Engineer: The target is an SgcJ/EcaC family oxidoreductase from Halobacteria: MTHNTQSTDEEEIEQLLMASAQAFRELDTTKLAQMYAEDADWTNAFGTTLHGRDAIVEYHEELFEDPHFSRGKILGEPDGSIRFVSDDVAVAKTFVERAGQESAEGDELPTRRNHSLKVLNRQDEKWVIVSEMYMDEDAKPTLDK

The starting minibinder has 70 residues: RFRADPYDDDEELLRDLLQWLAMNSAMGYPDGFDSDDLTEEDRRQYQAFLKGLAQLVRRVLRLARRSRRR

Folding the sequences together gives this model.
């Protein structure tokens, strides 16, 4: 079986997207780290820009430890779609809702509607995130960075 | 999802990608976006969006160019 079949690649990308949501549910930065390329780009909805897997993981270690964020719950399953740009490059649009988060001031936030774009590349027979950006409706940042 | 033939150039790819992104308003800024009504927070989020999109597009184009050489 060749690794280039698009149905197999689509299944692997879907598993990556589900695993990403699960890493957030479990507050598991080790699982999260496995999803990014070493040199991945990352930008949140508020202008925080990170470069490299290590920076992305460090940011999320701090985020997952902050009770203003960690009290939040993902509602349901992520929704999304995948578009292949080539045999080894894809872009995913994802959507997740999270409830129960608090602003830095301690106010309970409304349910967040969190959208993301992920650029995915097959490296060493594994799909990884090489660039990611978020948009978030009416959200306030949890971290001061 | 199966795709058509690989993109032949950056302009075709970028046009198609941006059109695909725009087909779903969920990837745009909040409803009611208007330069006359923008708050400082709205402008900051818009700038974050443009920064993230620029990085994403650069990565897509670089990778697509690499794929085209195969």

Where does it sit?

Analyst: Its two helices lie across the target's strands, covering hydrophobic V85, L117, V119 and M133, near charged D39, D41, R83 and D88. All structures and binding changes here are predictions, not measurements.

Engineer: What about changing binder A to V at position 4 and D to A at position 5?

Analyst: Neither original residue, both in the binder's strand, holds a steady contact. The mutant is predicted to bind far better and becomes the parent sequence. The pose shifts: V4 meets target E10, I82 and F84, A5 pairs its backbone with target I82 and F84, and binder F2 gains target E14, L17 and M18. The strand probably extends the target's sheet, though neither mutation can be credited alone.

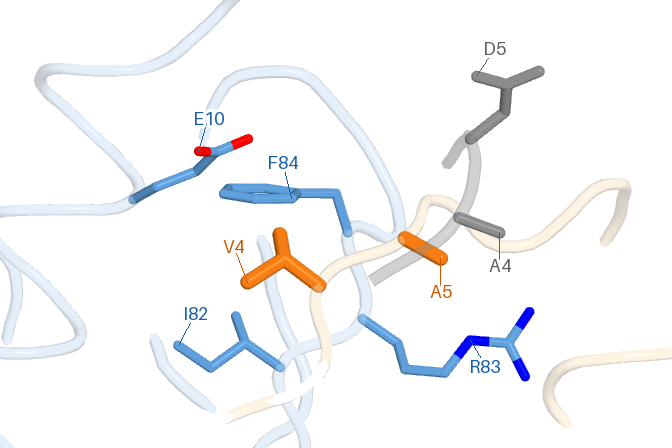
Mutations A to V at 4 and D to A at 5, poses overlaid, with old side chains gray, new ones orange and target E10, I82, R83 and F84 blue. In every panel, a dashed line is a polar contact in that particular model; only those that persist from model to model count as bonds in the text.

Engineer: And F to R at position 2 with S to D at position 67?

Analyst: F2 nestles among target E14, L17, M18, P78 to G80 and I82; S67, in the second helix, hydrogen-bonds to target S86 and D88. Predicted binding is greatly reduced. R2 moves to target T5, Q6 and F84, strand pairing is disrupted, and D67 lies near target D88. Lost aromatic packing and charge repulsion may both contribute.

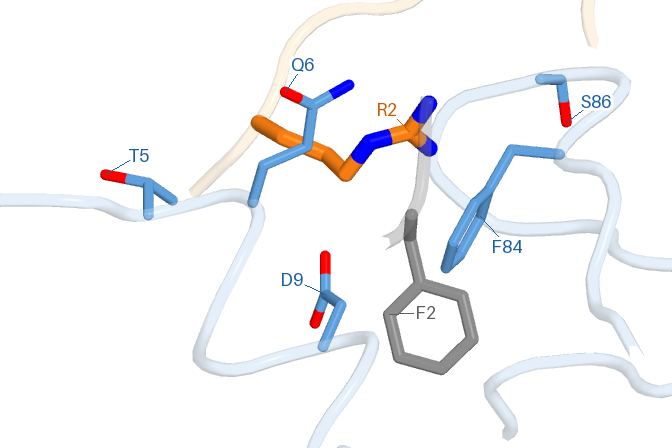
F to R at 2, poses overlaid, with target T5, Q6 and F84.

Engineer: F to M at position 2, with R to Y at position 59?

Analyst: F2 occupies that pocket, while second-helix R59 forms salt bridges with target D39 and D41. This pair comes out far behind in the prediction, with no reliable placement. Flexible methionine may replace the ring poorly, and tyrosine lacks the charge.

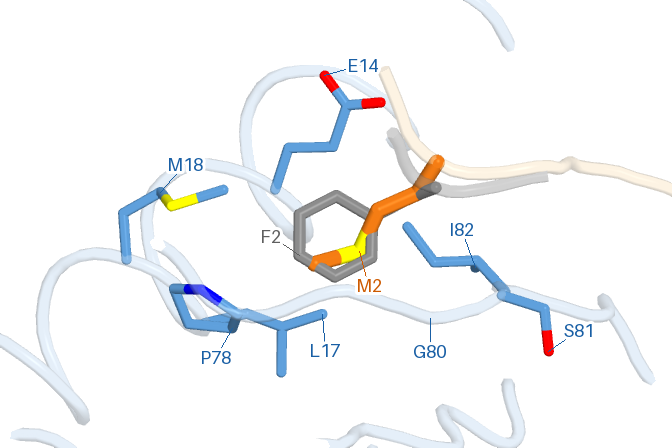
F to M at 2, with target L17, M18 and I82.

Engineer: How about G to S at position 52 and L to F at position 56?

Analyst: In the second helix, G52 grazes target T43 and M133, and L56 rests against target L117, V119, S131 and M133. The change is computed to be highly unfavorable. The pose is uncertain, but larger side chains might crowd the sheet.

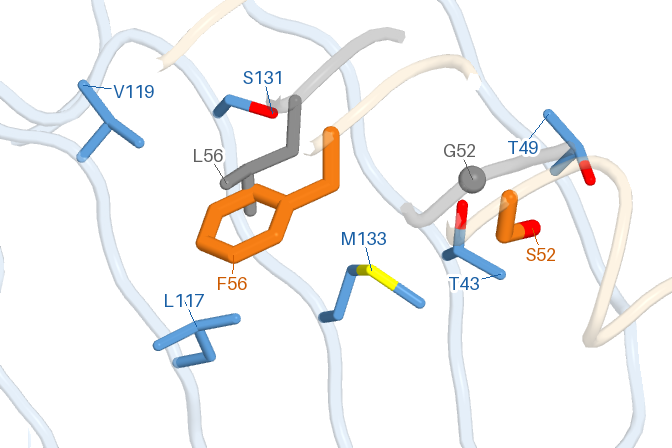
G to S at 52 and L to F at 56, overlaid on the parent pose, with target T43, L117 and M133.

Engineer: A to N at position 5, plus S to E at position 67?

Analyst: A5 pairs with the target's strand, and S67 bonds to target S86 and D88. The mutant is a much poorer predicted binder, without a dependable pose. Glutamate could repel target D88, although asparagine could also weaken the binder's strand.

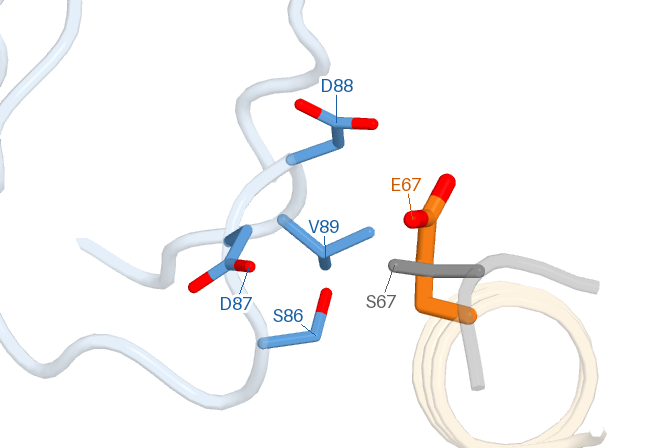
S to E at 67, with target S86 and D88.

Engineer: What of F to L at position 2 and L to A at position 13?

Analyst: F2 fills its pocket, and L13, in the first helix, touches target V85. Predicted binding falls sharply. No clear arrangement emerges; shrinking both side chains plausibly sacrifices hydrophobic packing.

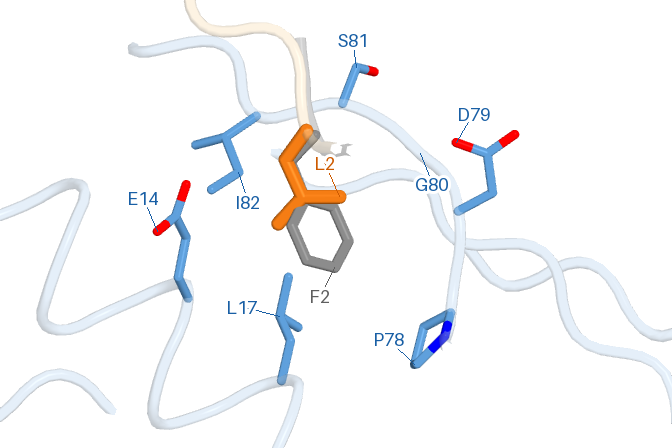
F to L at 2, with target E14, L17 and I82.

Engineer: Suppose L goes to I at position 63 and A to I at position 64?

Analyst: Late in the second helix, L63 contacts target V89 and N121, while A64 skims target V85 and V89. The mutant is predicted to bind far worse and cannot be placed reliably. Adjacent beta-branched residues may fit this helix poorly.

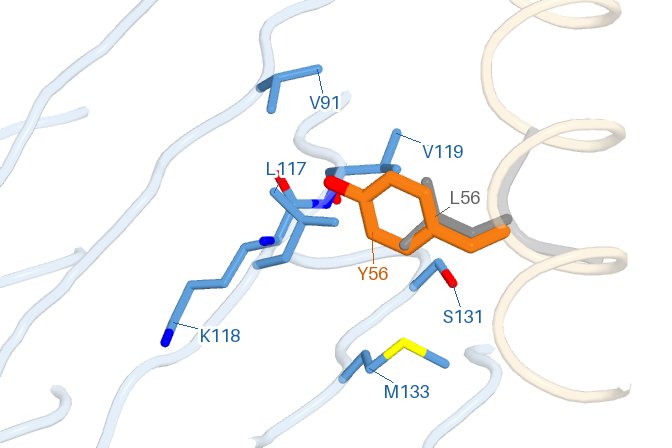
L to Y at 56, with target L117, K118 and V119.

Engineer: Before we leave that helix, what of the mutant preceding that pair, V to I at position 4 with L to Y at position 56?

Analyst: V4 touches target E10, I82 and F84, and L56 lies on the hydrophobic sheet. This is computed to be strongly unfavorable. I4 keeps the same partners, while Y56 hydrogen-bonds to the backbone of target K118 and V119. Those bonds may not repay burying a bulky polar group, though I4 could share the blame.

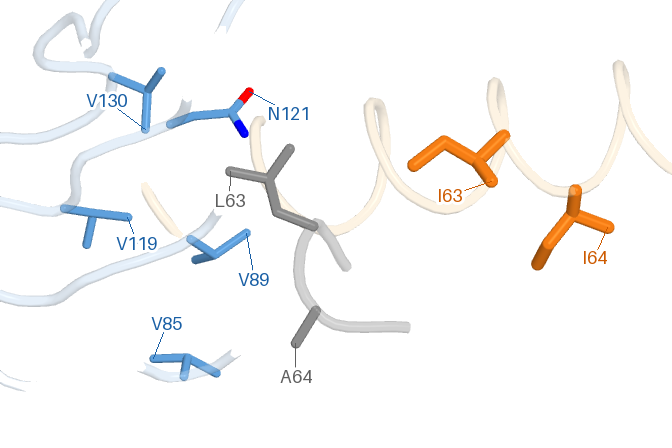
L to I at 63 and A to I at 64, overlaid on the parent pose, with target V85, V89 and N121.

Engineer: F to H at position 2 and F to L at position 49?

Analyst: F2 sits in its pocket, and second-helix F49 lies against target A45 and M133. Predicted binding is much reduced, leaving the pose unresolved. Histidine is more polar and leucine smaller, so both patches may suffer.

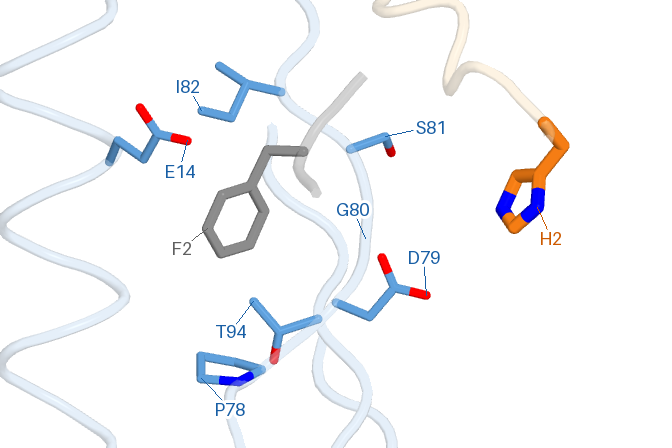
F to H at 2, overlaid on the parent pose, with target E14, P78 and I82.

Engineer: What happens with D to L at position 42 and R to N at position 59?

Analyst: D42, in the second helix, has no steady partner; R59 bridges to target D39 and D41. Predicted binding is essentially unchanged, so the parent sequence stays. L42 remains free, and N59 hydrogen-bonds to target D41 and S131, suggesting that polar bonds can replace those salt bridges.

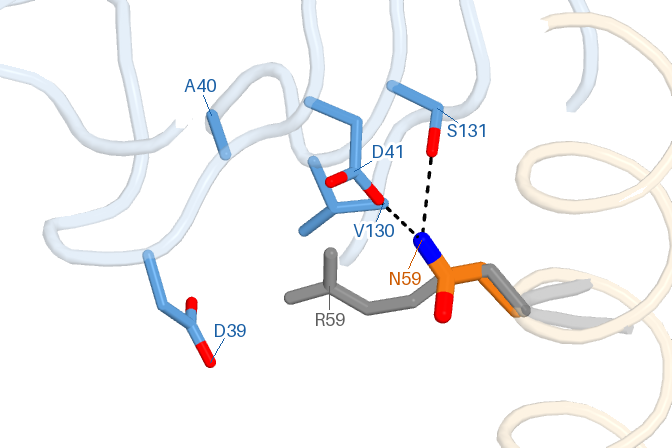
R to N at 59, with target D39, D41 and S131.

Engineer: Y to F at position 7 and M to F at position 27?

Analyst: Loop residue Y7 covers target R83, V85 and V91; first-helix M27 touches target E137. The prediction is about level, and neither mutation is kept. F7 retains the contacts, so the hydroxyl seems dispensable, while F27 adds target M135 without evident benefit.

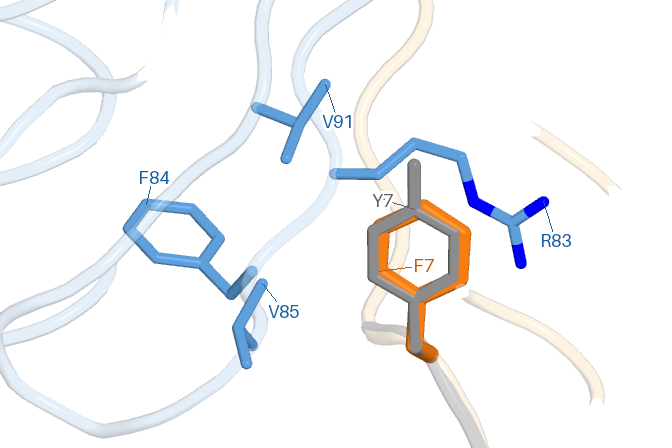
Y to F at 7, with target R83, V85 and V91.

Engineer: And L to F at position 56 with V to R at position 60?

Analyst: Both original residues contact target V119 from the second helix. The mutant comes out far behind in the prediction, with no trustworthy pose. Every mutant with a ring at 56 fares badly, hinting at limited room, but burying arginine could also be costly.

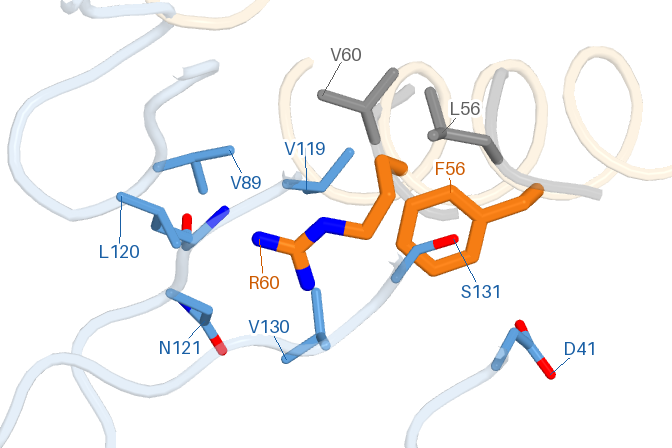
L to F at 56 and V to R at 60, overlaid on the parent pose, with target V89, V119 and S131.

Engineer: N to S at position 24 and Q to R at position 55?

Analyst: First-helix N24 touches target M135, and second-helix Q55 only brushes target D41 and H51. Predicted binding is improved, making this the parent sequence. S24 keeps target M135, R55 hydrogen-bonds to target T43, and binder M27 gains target H115. Arginine's reach or serine's compactness may help; their effects are not separated.

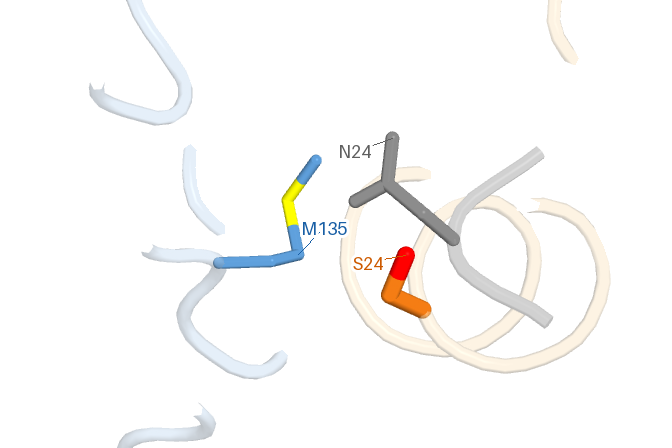
N to S at 24, with target M135.

Engineer: Y to D at position 29 and F to D at position 49?

Analyst: Loop residue Y29 lightly touches target A45 and M135; F49 now contacts target N44, A45, M133 and M135. This is a far poorer predicted binder with no settled placement. A carboxylate probably suits that methionine patch badly.

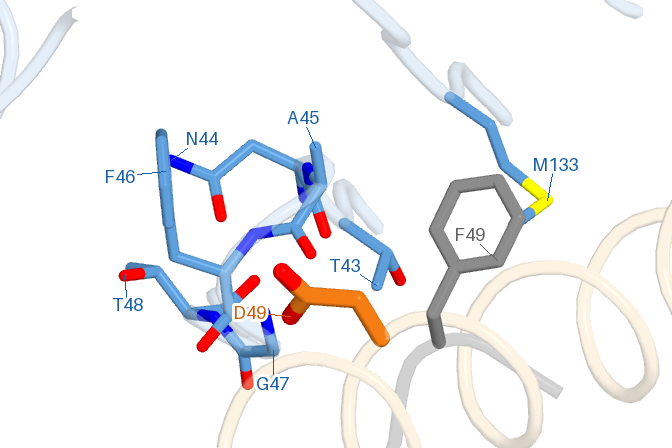
F to D at 49, overlaid on the parent pose, with target N44, A45 and M133.

Engineer: What about E to R at position 12 and R to K at position 68?

Analyst: First-helix E12 forms a salt bridge with target R83, and second-helix R68 bonds to the backbone of target V85. Predicted binding drops steeply. R12 puts like charge beside target R83, and K68 has no steady contact. Either could explain the loss.

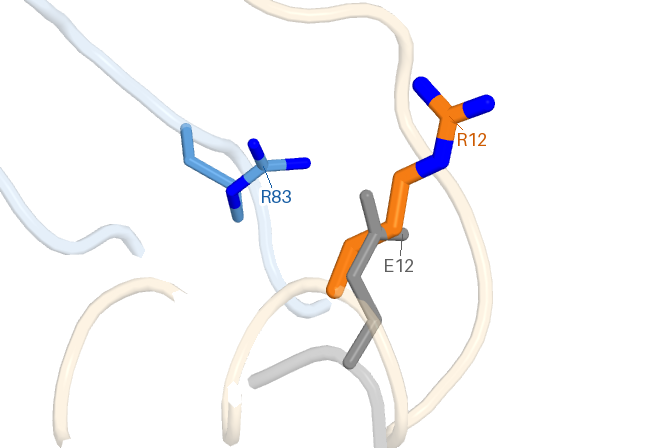
E to R at 12, with target R83.

Engineer: Y to D at position 29, paired with S to D at position 67?

Analyst: Y29 makes only glancing contact, while S67 bonds to target S86 and D88. The mutant is predicted to bind worse. D29 has no steady partner, and D67 makes hydrogen bonds but sits beside target D88, again suggesting repulsion.

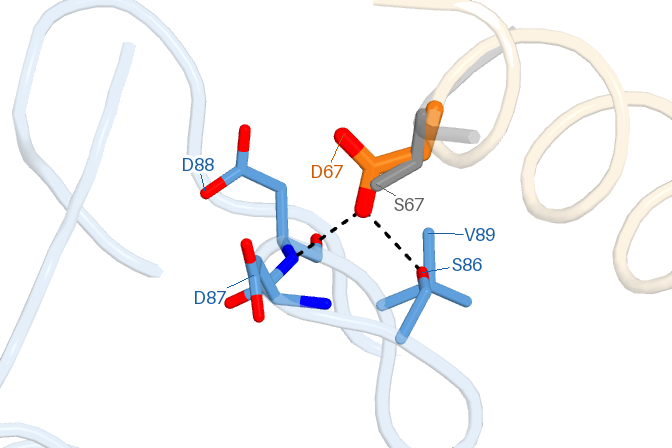
S to D at 67, with target S86, D87 and D88.

Engineer: F to L at position 2 and V to L at position 4?

Analyst: Both strand residues touch target I82, with F2 in its pocket and V4 beside target F84. The pair is computed to be very unfavorable. The pose shifts, both leucines make only slight contact, and backbone pairing with target G80 and I82 disappears. Shape apparently matters beyond hydrophobicity.

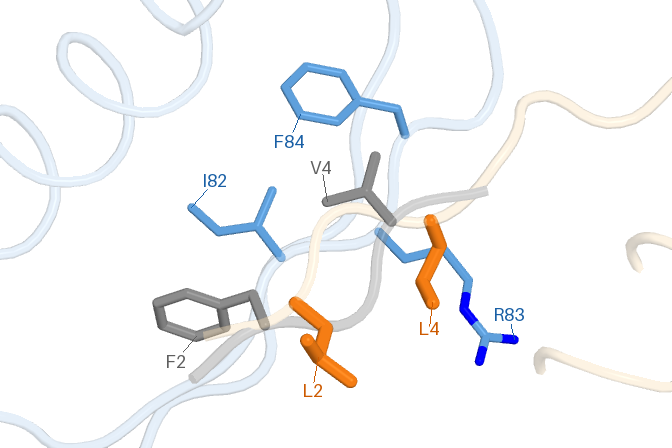
F to L at 2 and V to L at 4, poses overlaid, with target I82, R83 and F84.

Engineer: Which design leads overall?

Analyst: The one carrying V4, A5, S24 and R55, predicted to bind far better than the start: RFRVAPYDDDEELLRDLLQWLAMSSAMGYPDGFDSDDLTEEDRRQYQAFLKGLARLVRRVLRLARRSRRR

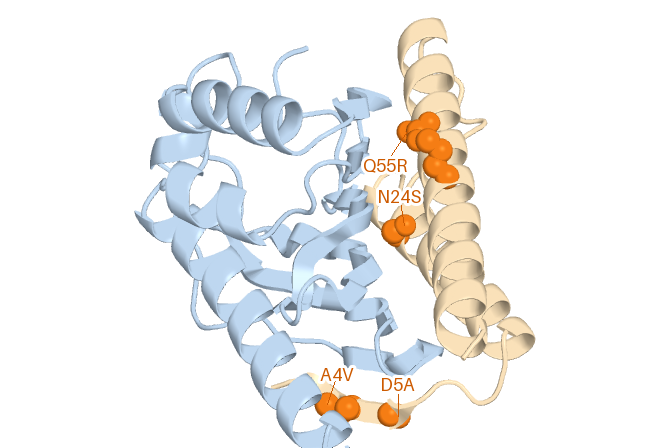
The final complex, target pale blue and binder pale orange, with changed side chains as orange spheres.

Engineer: What does this target want from a binder?

Analyst: The predictions favor a strand paired along target G80 to F84, with binder F2 in the pocket, compact V4 and small A5. On the binder's helices, they favor aromatic F49, aliphatic L13, L56, V60 and L63, and S24 together with R55. At the edges, they favor acidic E12, neutral S67 and a hydrogen-bonding R or N at 59. They disfavor replacing F2, rings at 56, charges at 49 or 60, and like charges facing target R83 or D88. Because the mutations come in pairs, each single-position preference remains an inference.